# Side-chain swaps in a nanobody against glutathione transferase GstA

The target was glutathione transferase GstA from Pseudomonadota.

Target sequence: MKLYYSAGSCGLASQIALREAGQRFDLVAVDFRTKTTSEGDYLQVTPKGFVPALKLDDGDVITEGAVILQWIADRDPDAGLLPPFGTRQRYEALEWLNFVATDLHKNFAVMFSPVLDADSKARFAEKNLIGKFQYVDRHLSTRDYVLGGKFCVADGYLYNVLCWPGRVNLDATGYASIRNFMARMEQRPSVRASLKAEGLLS

Starting nanobody, numbered sequentially along its chain: QLQLVESGGGLVQAGGSLRLSCTASGSTALMGWFRQGPGKEREFVASITGLIGWTYYADSVKGRFTISRDNAKNTLYLQMNSLKSEDTAVYYCAAIPLDDPVDKFAHWGKGTRVTVSS

Predicted starting complex, target first:
């Protein structure tokens, strides 16, 4: 399998999940500004032009980070990266994947926008992000991971997006449970290896 | 056993600055600063994670103190600016080793004294 990614972007969650599952994959870096890879035109891999994309061994391509994470988890259910299909806990995990993808990730996309000034971004963050951080912090105050005591792929995505506040000048320094979660995630070998592979360590 | 050695404490005038250091004998997942003022309980000051450098500050020091680390030297820093008499305390370095659960600081330095004169 090939994972198409850009360093420091949302592909980190997929890389973490692949490593947690012990699955074989190659990393293919995408130059997001030119839409190119070492293999050529990235739009030939996906016309959406976004990362991540997972190219399977048969040549099929899966896009959308939250969907890719479910694919990775469901290839090896015994790895326990997602609750079993059909259980209530499975839908709690899907709720978290959707919340991270929409309420956090897409709101951060606005904060990275070159078309908004700093005052507009600050007002946007106050209305659309601060309450979400408070919710996440409160939820994690009694849990090591979003579903409780066990890691799932939603935690990898949450970790990935929570690496971004400092990059958009968003003050996230008031959230003790998020701090503890971030440190706990960094203790996982999959997270350390993923950060190293993307050149984000040291 | 992880060892933590603080340095950089001293006497400084109000409005002044001071930089504390803490050297760890090994890699850590989380490092932080605590302080204990005269007649007070020990209180949290700031912390930083080992890889991404995610920081957390007590409200009383936000905007005045900056926590940072140098992983190559296993060293934690606390830059303290705009010091007030209320900042007078013994400052303790604390850490969680890379392999320990992240729920409670269990490794502590002996502390370094900071005195802010008026």
């Amino acid at each position: 399998m090939k994972l198409y990614y850009s360093a420091g972007s949302c592909g980190l969650a997929s890389q973490i999940a692949l490593r947690e599952a012990g699955q074989r994959f190659d990393l293919v870096a995408v130059d997001f500004r030119t839409k190119t890879t070492s293999e050529g035109d990235y739009l030939q891999v996906t016309p959406k032009g976004f990362v991540p994309a997972l190219k399977l061994d048969d040549g099929d391509v899966i896009t959308e980070g939250a969907v890719i994470l479910q694919w990775i988890a469901d290839r090896d259910p015994d790895a326990g990266l997602l609750p079993p299909f059909g259980t209530r806990q499975r839908y709690e995990a899907l709720e978290w994947l959707n919340f991270v993808a929409t309420d956090l990730h897409k709101n951060f996309a606005v904060m990275f926008s070159p078309v908004l000034d700093a005052d507009s971004k600050a007002r946007f963050a106050e209305k659309n992000l601060i309450g979400k951080f408070q919710y996440v912090d409160r939820h994690l105050s009694t849990r090591d991971y979003v579903l409780g005591g066990k890691f799932c792929v939603a935690d990898g995505y949450l970790y990935n997006v929570l690496c971004w506040p400092g990059r958009v000048n968003l003050d996230a320094t008031g959230y003790a449970s998020i701090r503890n979660f971030m440190a706990r995630m960094e203790q996982r070998p999959s997270v350390r290896a993923s950060l190293k592979a993307e050149g984000l360590l040291s | 056993q992880l060892q933590l050695v603080e340095s950089g404490g001293g006497l400084v005038q109000a409005g002044g600055s001071l930089r504390l250091s803490c050297t760890a004998s090994g890699s850590t997942a989380l490092m932080g600063w605590f302080r204990q003022g005269p007649g007070k309980e020990r209180e949290f000051v700031a912390s930083i994670t080992g890889l991404i450098g995610w920081t957390y500050y007590a409200d009383s020091v936000k905007g005045r103190f900056t926590i940072s680390r140098d992983n190559a030297k296993n060293t934690l820093y606390l830059q303290m600016n705009s010091l007030k008499s209320e900042d007078t305390a013994v400052y303790y370095c604390a850490a969680i080793p890379l392999d320990d659960p992240v729920d409670k600081f269990a490794h502590w330095g002996k502390g370094t004294r900071v005195t802010v004169s008026s």

Every structure and effect on binding here was a computed prediction, presumably reasonable but never measured.

## Ile96Val

The Ile96Val variant's predicted affinity rose above that of the starting design. Position 96, in the binder's third variable loop, CDR3, only grazed the target's Gln187 with either side chain. Elsewhere, binder Ile52 gained contact with target Met182, while binder Val102 lost a backbone hydrogen bond to target Arg184. That trade did not clearly explain the gain. Val96 was carried forward.

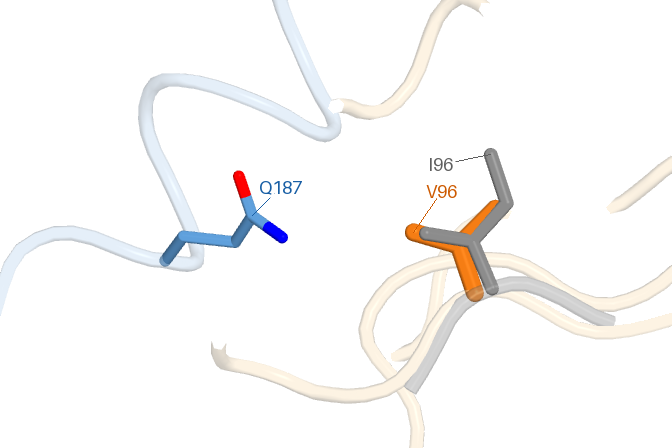
Ile96Val beside target Gln187, with the old side chain in gray, the new one in orange and target residues in blue. The close-ups each come from a single predicted structure, whose polar contacts are dashed; some don't hold up in repeat predictions, and the text doesn't count them.

## Trp54Met

My read on Trp54Met was a probable loss in affinity against the best design so far. In the binder's CDR2 loop, tryptophan had spread across the target's Leu162, Pro165, Ala172, Ile178, Arg179 and Met182. Methionine reached only Met182. It is hydrophobic too, but a thin, flexible chain apparently could not replace a broad ring on this largely nonpolar patch. Trp54 stayed.

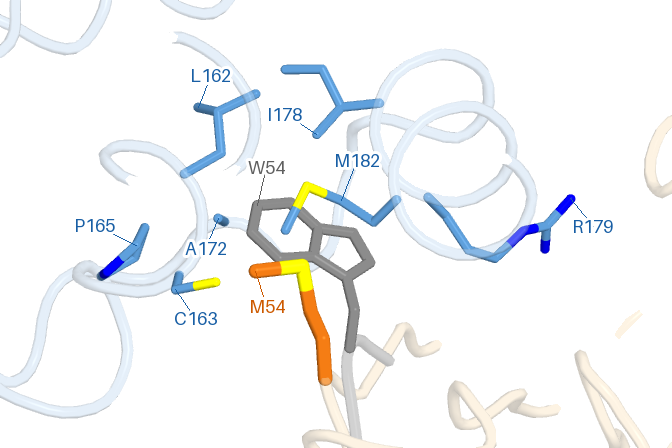
Trp54Met among target Leu162, Pro165, Ala172, Ile178, Arg179 and Met182.

## Leu51Arg

Against the target, the Leu51Arg form was predicted to perform far worse than the best design so far. This CDR2 leucine had rested against the target's Glu186, Arg192, Leu195 and Leu201, with a backbone hydrogen bond to Glu186. The variant could not be placed reliably, so I could only infer that a long, positive side chain was ill suited beside leucines and another arginine. Leu51 was kept.

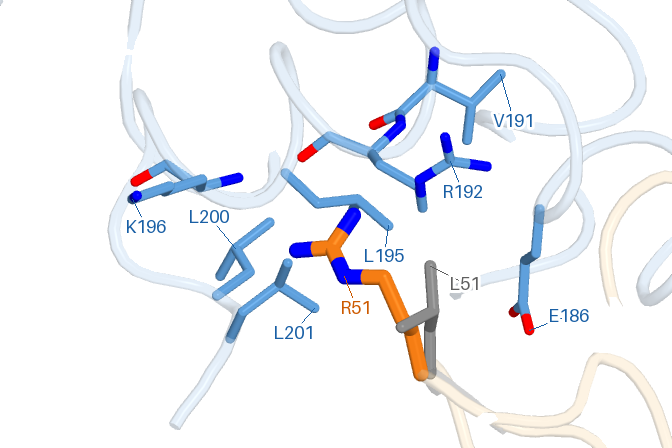
Leu51Arg laid onto the earlier design's pose, near target Glu186, Arg192, Leu195 and Leu201.

## Asp99Lys

The binder with Asp99Lys was, by prediction, a comparable hit to the best design so far. Either residue at this CDR3 position merely brushed the target's Gln187, which may be why reversing the charge mattered so little. New contacts elsewhere, including a hydrogen bond from binder Thr49 to target Glu186, brought no clear benefit, and the swap was dropped.

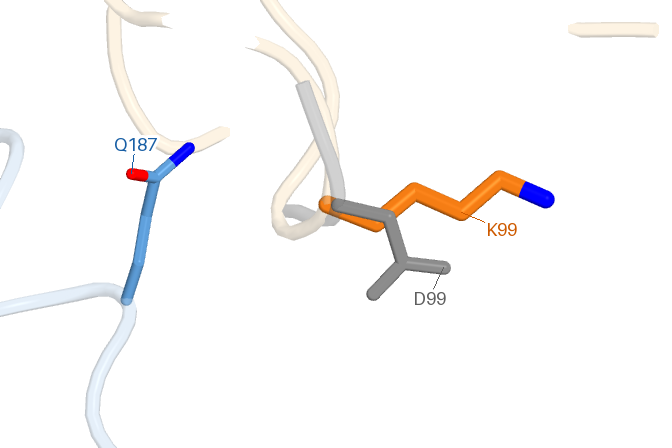
Asp99Lys beside target Gln187.

## Leu30Tyr

With Leu30Tyr engineered in, the target was expected to find this binder a far looser partner. Leucine, in CDR1, had lain against Arg179 and Ala183 on a target helix. No dependable arrangement emerged for the variant, so its contacts were unknown. Perhaps the longer, rigid ring lacked room against that helix. Leu30 remained.

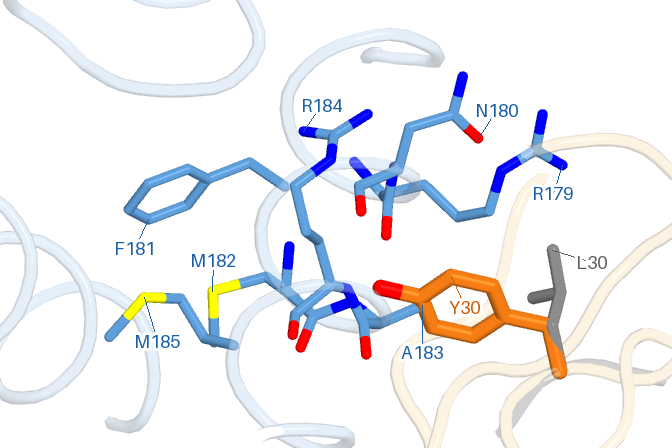
Leu30Tyr laid onto the earlier design's pose, beside the target stretch from Arg179 to Met185.

## Pro97Gly

After Pro97Gly, the computed affinity for the target was far higher. Both residues at this CDR3 position made a backbone hydrogen bond to the target's Gln187, and no other contact changed, so the contacts offered no explanation. Proline restricts the backbone and glycine frees it, which may have let the loop hold the same bond with less strain. This variant became the best design so far.

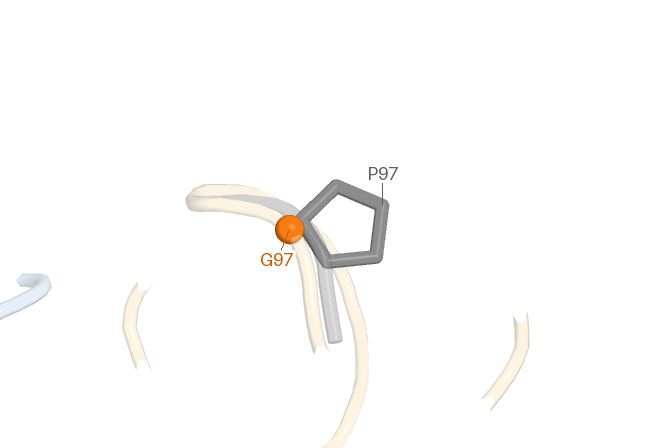
Pro97Gly, with no target residue close enough to be drawn.

## Ser47Tyr

The Ser47Tyr variant's affinity was predicted to sink far below that of the best design so far. Serine, at the edge of CDR2, had hydrogen-bonded to the target's Arg179, whereas tyrosine only leaned on it. Binder Tyr56 also lost touch with target Tyr175 and Arg179, as did binder Thr49 with target Ala183. The ring probably carried the hydroxyl out of position and crowded its neighbours. Ser47 stayed.

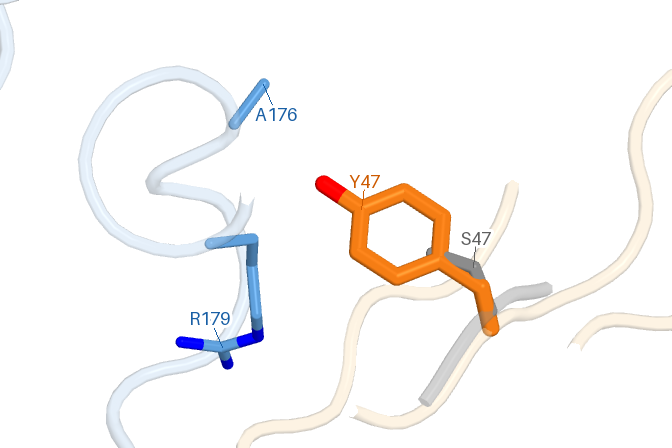
Ser47Tyr near target Ala176 and Arg179.

## Ile52Thr

I read Ile52Thr as a gain in predicted affinity. This CDR2 isoleucine had touched the target's Cys163, Met182 and Leu195, and bonded to Glu186 through its backbone. Threonine kept Cys163 and Met182, exchanged Leu195 for Tyr159, and hydrogen-bonded to Glu186 with its side chain.

The surroundings shifted too. The binder's Ser27 gained a hydrogen bond to target Arg192, its Ala29 met target Ala183, and its Trp54 reached target Phe133. Losses included the backbone bond between binder Tyr57 and target Thr173. A hydroxyl suits a carboxylate, but the wider resettling may have mattered as much. Thr52 joined Val96 and Gly97 in the best design so far.

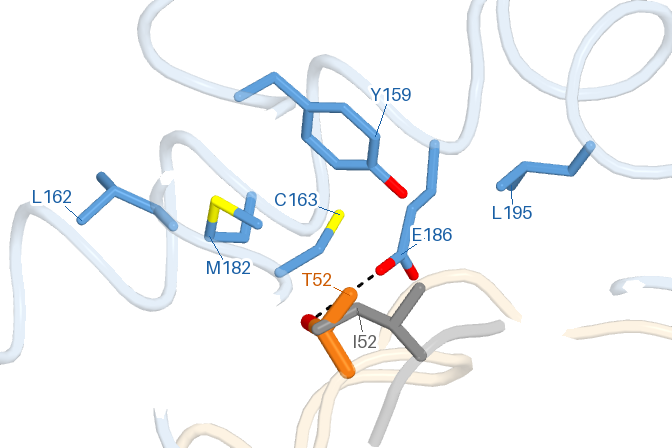
Ile52Thr among target Tyr159, Cys163, Met182, Glu186 and Leu195.

## Ser47Asn

The Ser47Asn form performed worse against the target, as modelled, than the best design so far. Asparagine kept the hydrogen bond to the target's Arg179 and even added packing against it, so the contacts did not account for the loss. Taken with the tyrosine result, this suggested that the edge of CDR2 preferred a very small side chain. Serine was retained.

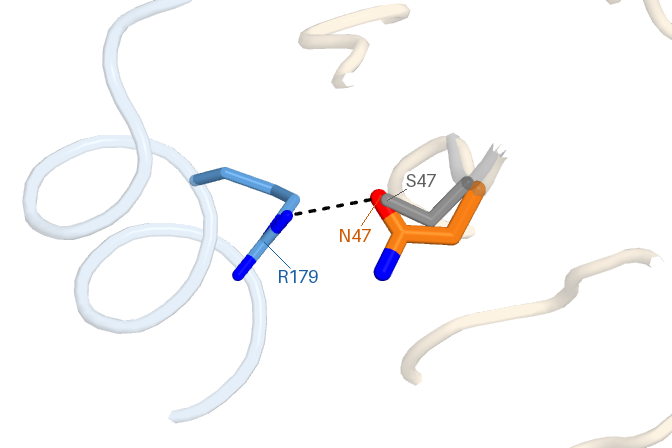
Ser47Asn beside target Arg179.

## Thr49Pro

The binder with Thr49Pro came out as a predicted hit on a par with the best design so far. In CDR2, proline kept threonine's contact with the target's Arg179 and added Met182. Meanwhile, binder Thr52 lost its contact with target Tyr159 and its bond to Glu186, and binder Thr55 lost a backbone bond to target Ala172. Gains and losses may have cancelled. The swap was not adopted.

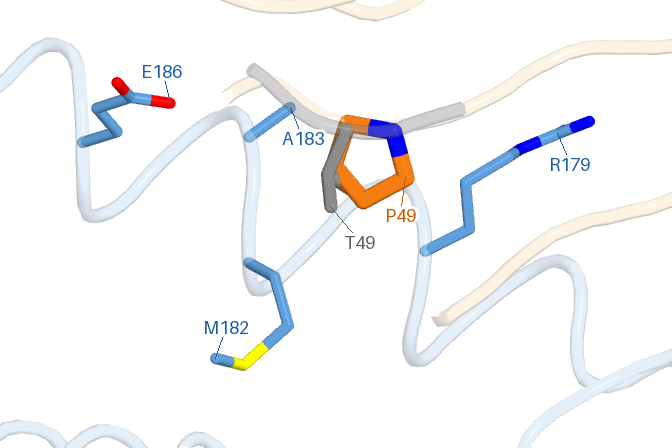
Thr49Pro near target Arg179, Met182, Ala183 and Glu186.

## Gly97Tyr

Engineering in Gly97Tyr was predicted to give the target a far looser partner. The backbone bond from this CDR3 position to target Gln187 survived. Despite some new packing elsewhere, however, the binder's Ser27, Ala29 and Trp54 lost their respective contacts with target Arg192, Ala183 and Phe133. Glycine had now beaten both proline and tyrosine, which pointed to a need for smallness or backbone freedom. Gly97 stayed.

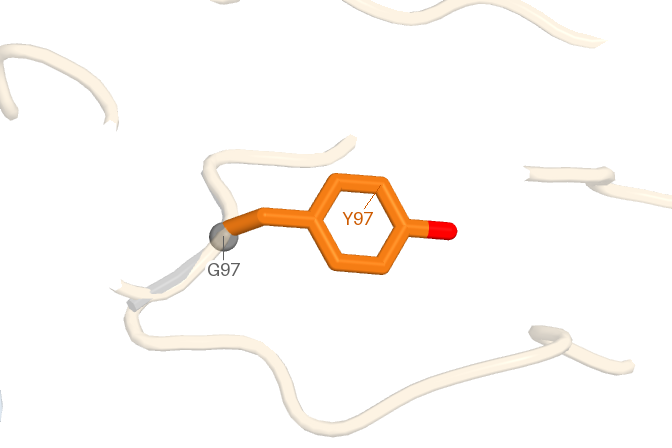
Gly97Tyr, with no target residue near enough to be drawn.

## Asp100Glu

After Asp100Glu, the modelled affinity was lower than that of the best design so far. The swap lengthened a CDR3 side chain while preserving its charge and the backbone bond to target Gln187. Other contacts rearranged: binder Leu51 regained target Leu195, but the binder's Ser27, Ala29 and Thr52 parted from target Arg192, Ala183 and Tyr159, respectively. Even this conservative change seemed to shift how the nanobody sat. Asp100 was kept.

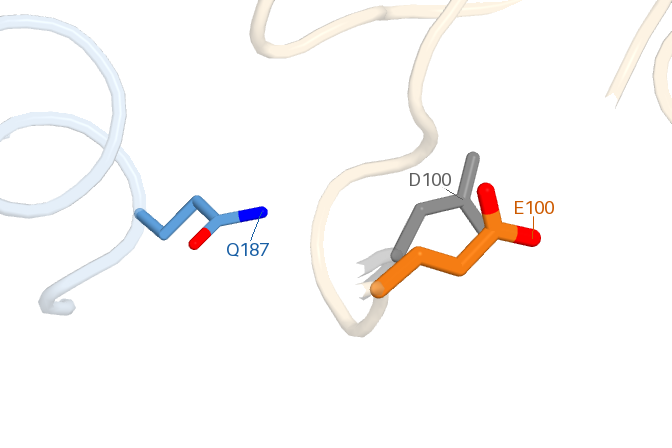
Asp100Glu beside target Gln187.

## Trp54Leu

The Trp54Leu variant's expected affinity fell far below that of the best design so far. By now the CDR2 tryptophan covered the target's Phe133 and Tyr175 as well as its earlier patch, and hydrogen-bonded to the backbone of target Leu162. Leucine touched only Met182, and binder Ser47 lost its bond to target Arg179. Like methionine, leucine lacks the ring's breadth and its hydrogen-bond donor, and contacts gained elsewhere apparently could not compensate. Trp54 remained.

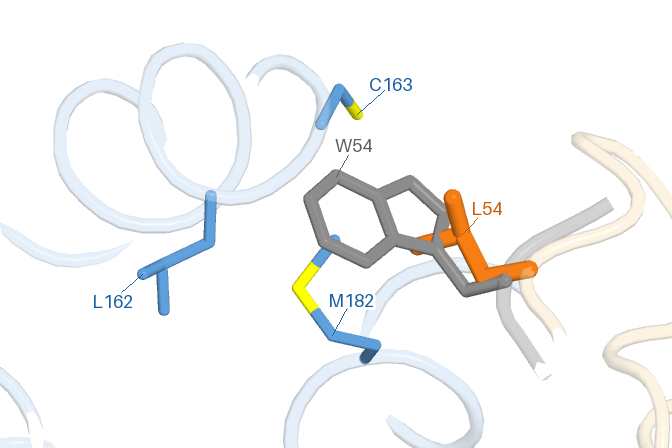
Trp54Leu with the old binder laid onto the new pose, near target Leu162, Cys163 and Met182.

## Thr52Tyr

My read on Thr52Tyr was no real difference in predicted affinity. Tyrosine kept the contacts with the target's Tyr159, Cys163 and Met182, added Leu195, and gave up the hydrogen bond to Glu186. That bond therefore looked dispensable at this CDR2 position, perhaps because extra packing could replace it. With no advantage to the swap, Thr52 stayed.

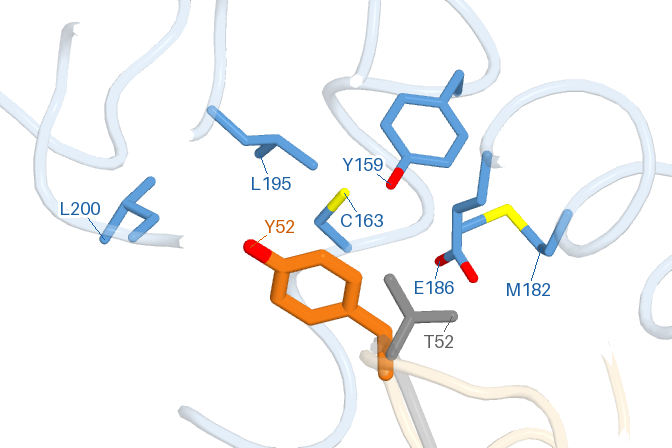
Thr52Tyr among target Tyr159, Cys163, Met182, Glu186 and Leu195.

## Thr49Val

The binder with Thr49Val was a weaker predicted hit than the best design so far. Valine, similar in shape but lacking the hydroxyl, touched the target's Met182 and Ala183 as well as Arg179. Further along CDR2, though, binder Thr55 lost its hydrogen bond to target Thr173 and its backbone bond to Gly174. Since proline had been tolerated without a hydroxyl, those losses seemed the likelier cause. Thr49 was kept.

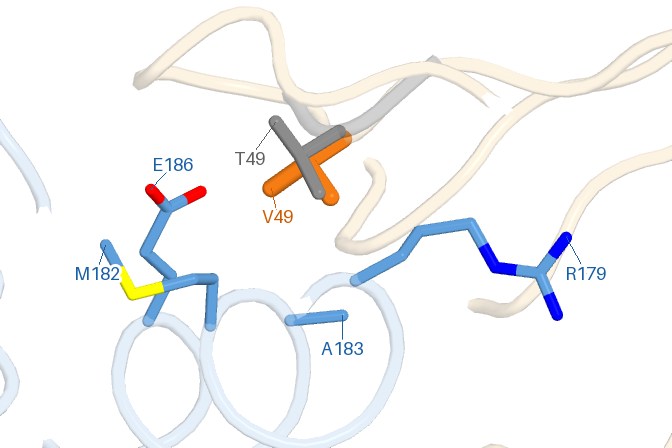
Thr49Val near target Arg179, Met182, Ala183 and Glu186.

## Ile52Thr, Ile96Val and Pro97Gly together

The best design overall carried these three swaps and was predicted to bind far better than the start, with a confidently modelled interface.

Final sequence: QLQLVESGGGLVQAGGSLRLSCTASGSTALMGWFRQGPGKEREFVASITGLTGWTYYADSVKGRFTISRDNAKNTLYLQMNSLKSEDTAVYYCAAVGLDDPVDKFAHWGKGTRVTVSS

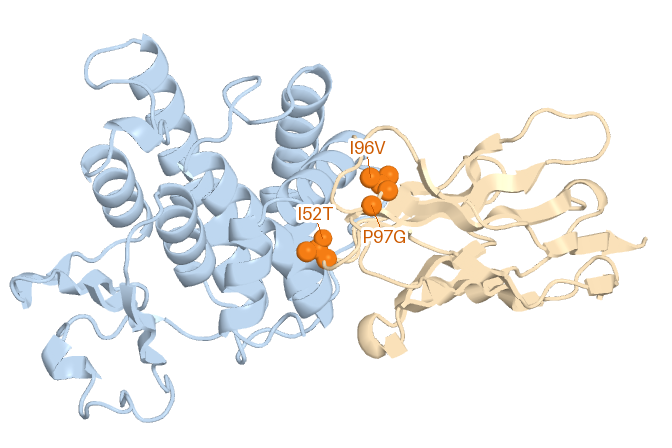
The whole final complex, with the target in pale blue, the binder in pale orange and the side chains that differ from the start as orange spheres.

So what did this target want from a binder? The predictions favored a broad aromatic ring at binder position 54, where tryptophan covered the target's patch around Leu162, Ile178 and Met182. They favored leucine at 51, near target Glu186 and Leu201, and both leucine at 30 and a small, hydrogen-bonding serine at 47 against target Arg179. In CDR3, which held target Gln187 through its backbone, they preferred glycine at 97 and aspartate at 100, with valine at 96.

There was more latitude at binder position 52, where threonine and tyrosine fared alike, and at 99, where charge made little difference. Position 49 accepted threonine or proline but did worse with valine. The predictions argued against replacing the ring at 54 with a smaller nonpolar chain, putting arginine at 51, lengthening the acid at 100, or adding bulk at 30, 47 or 97.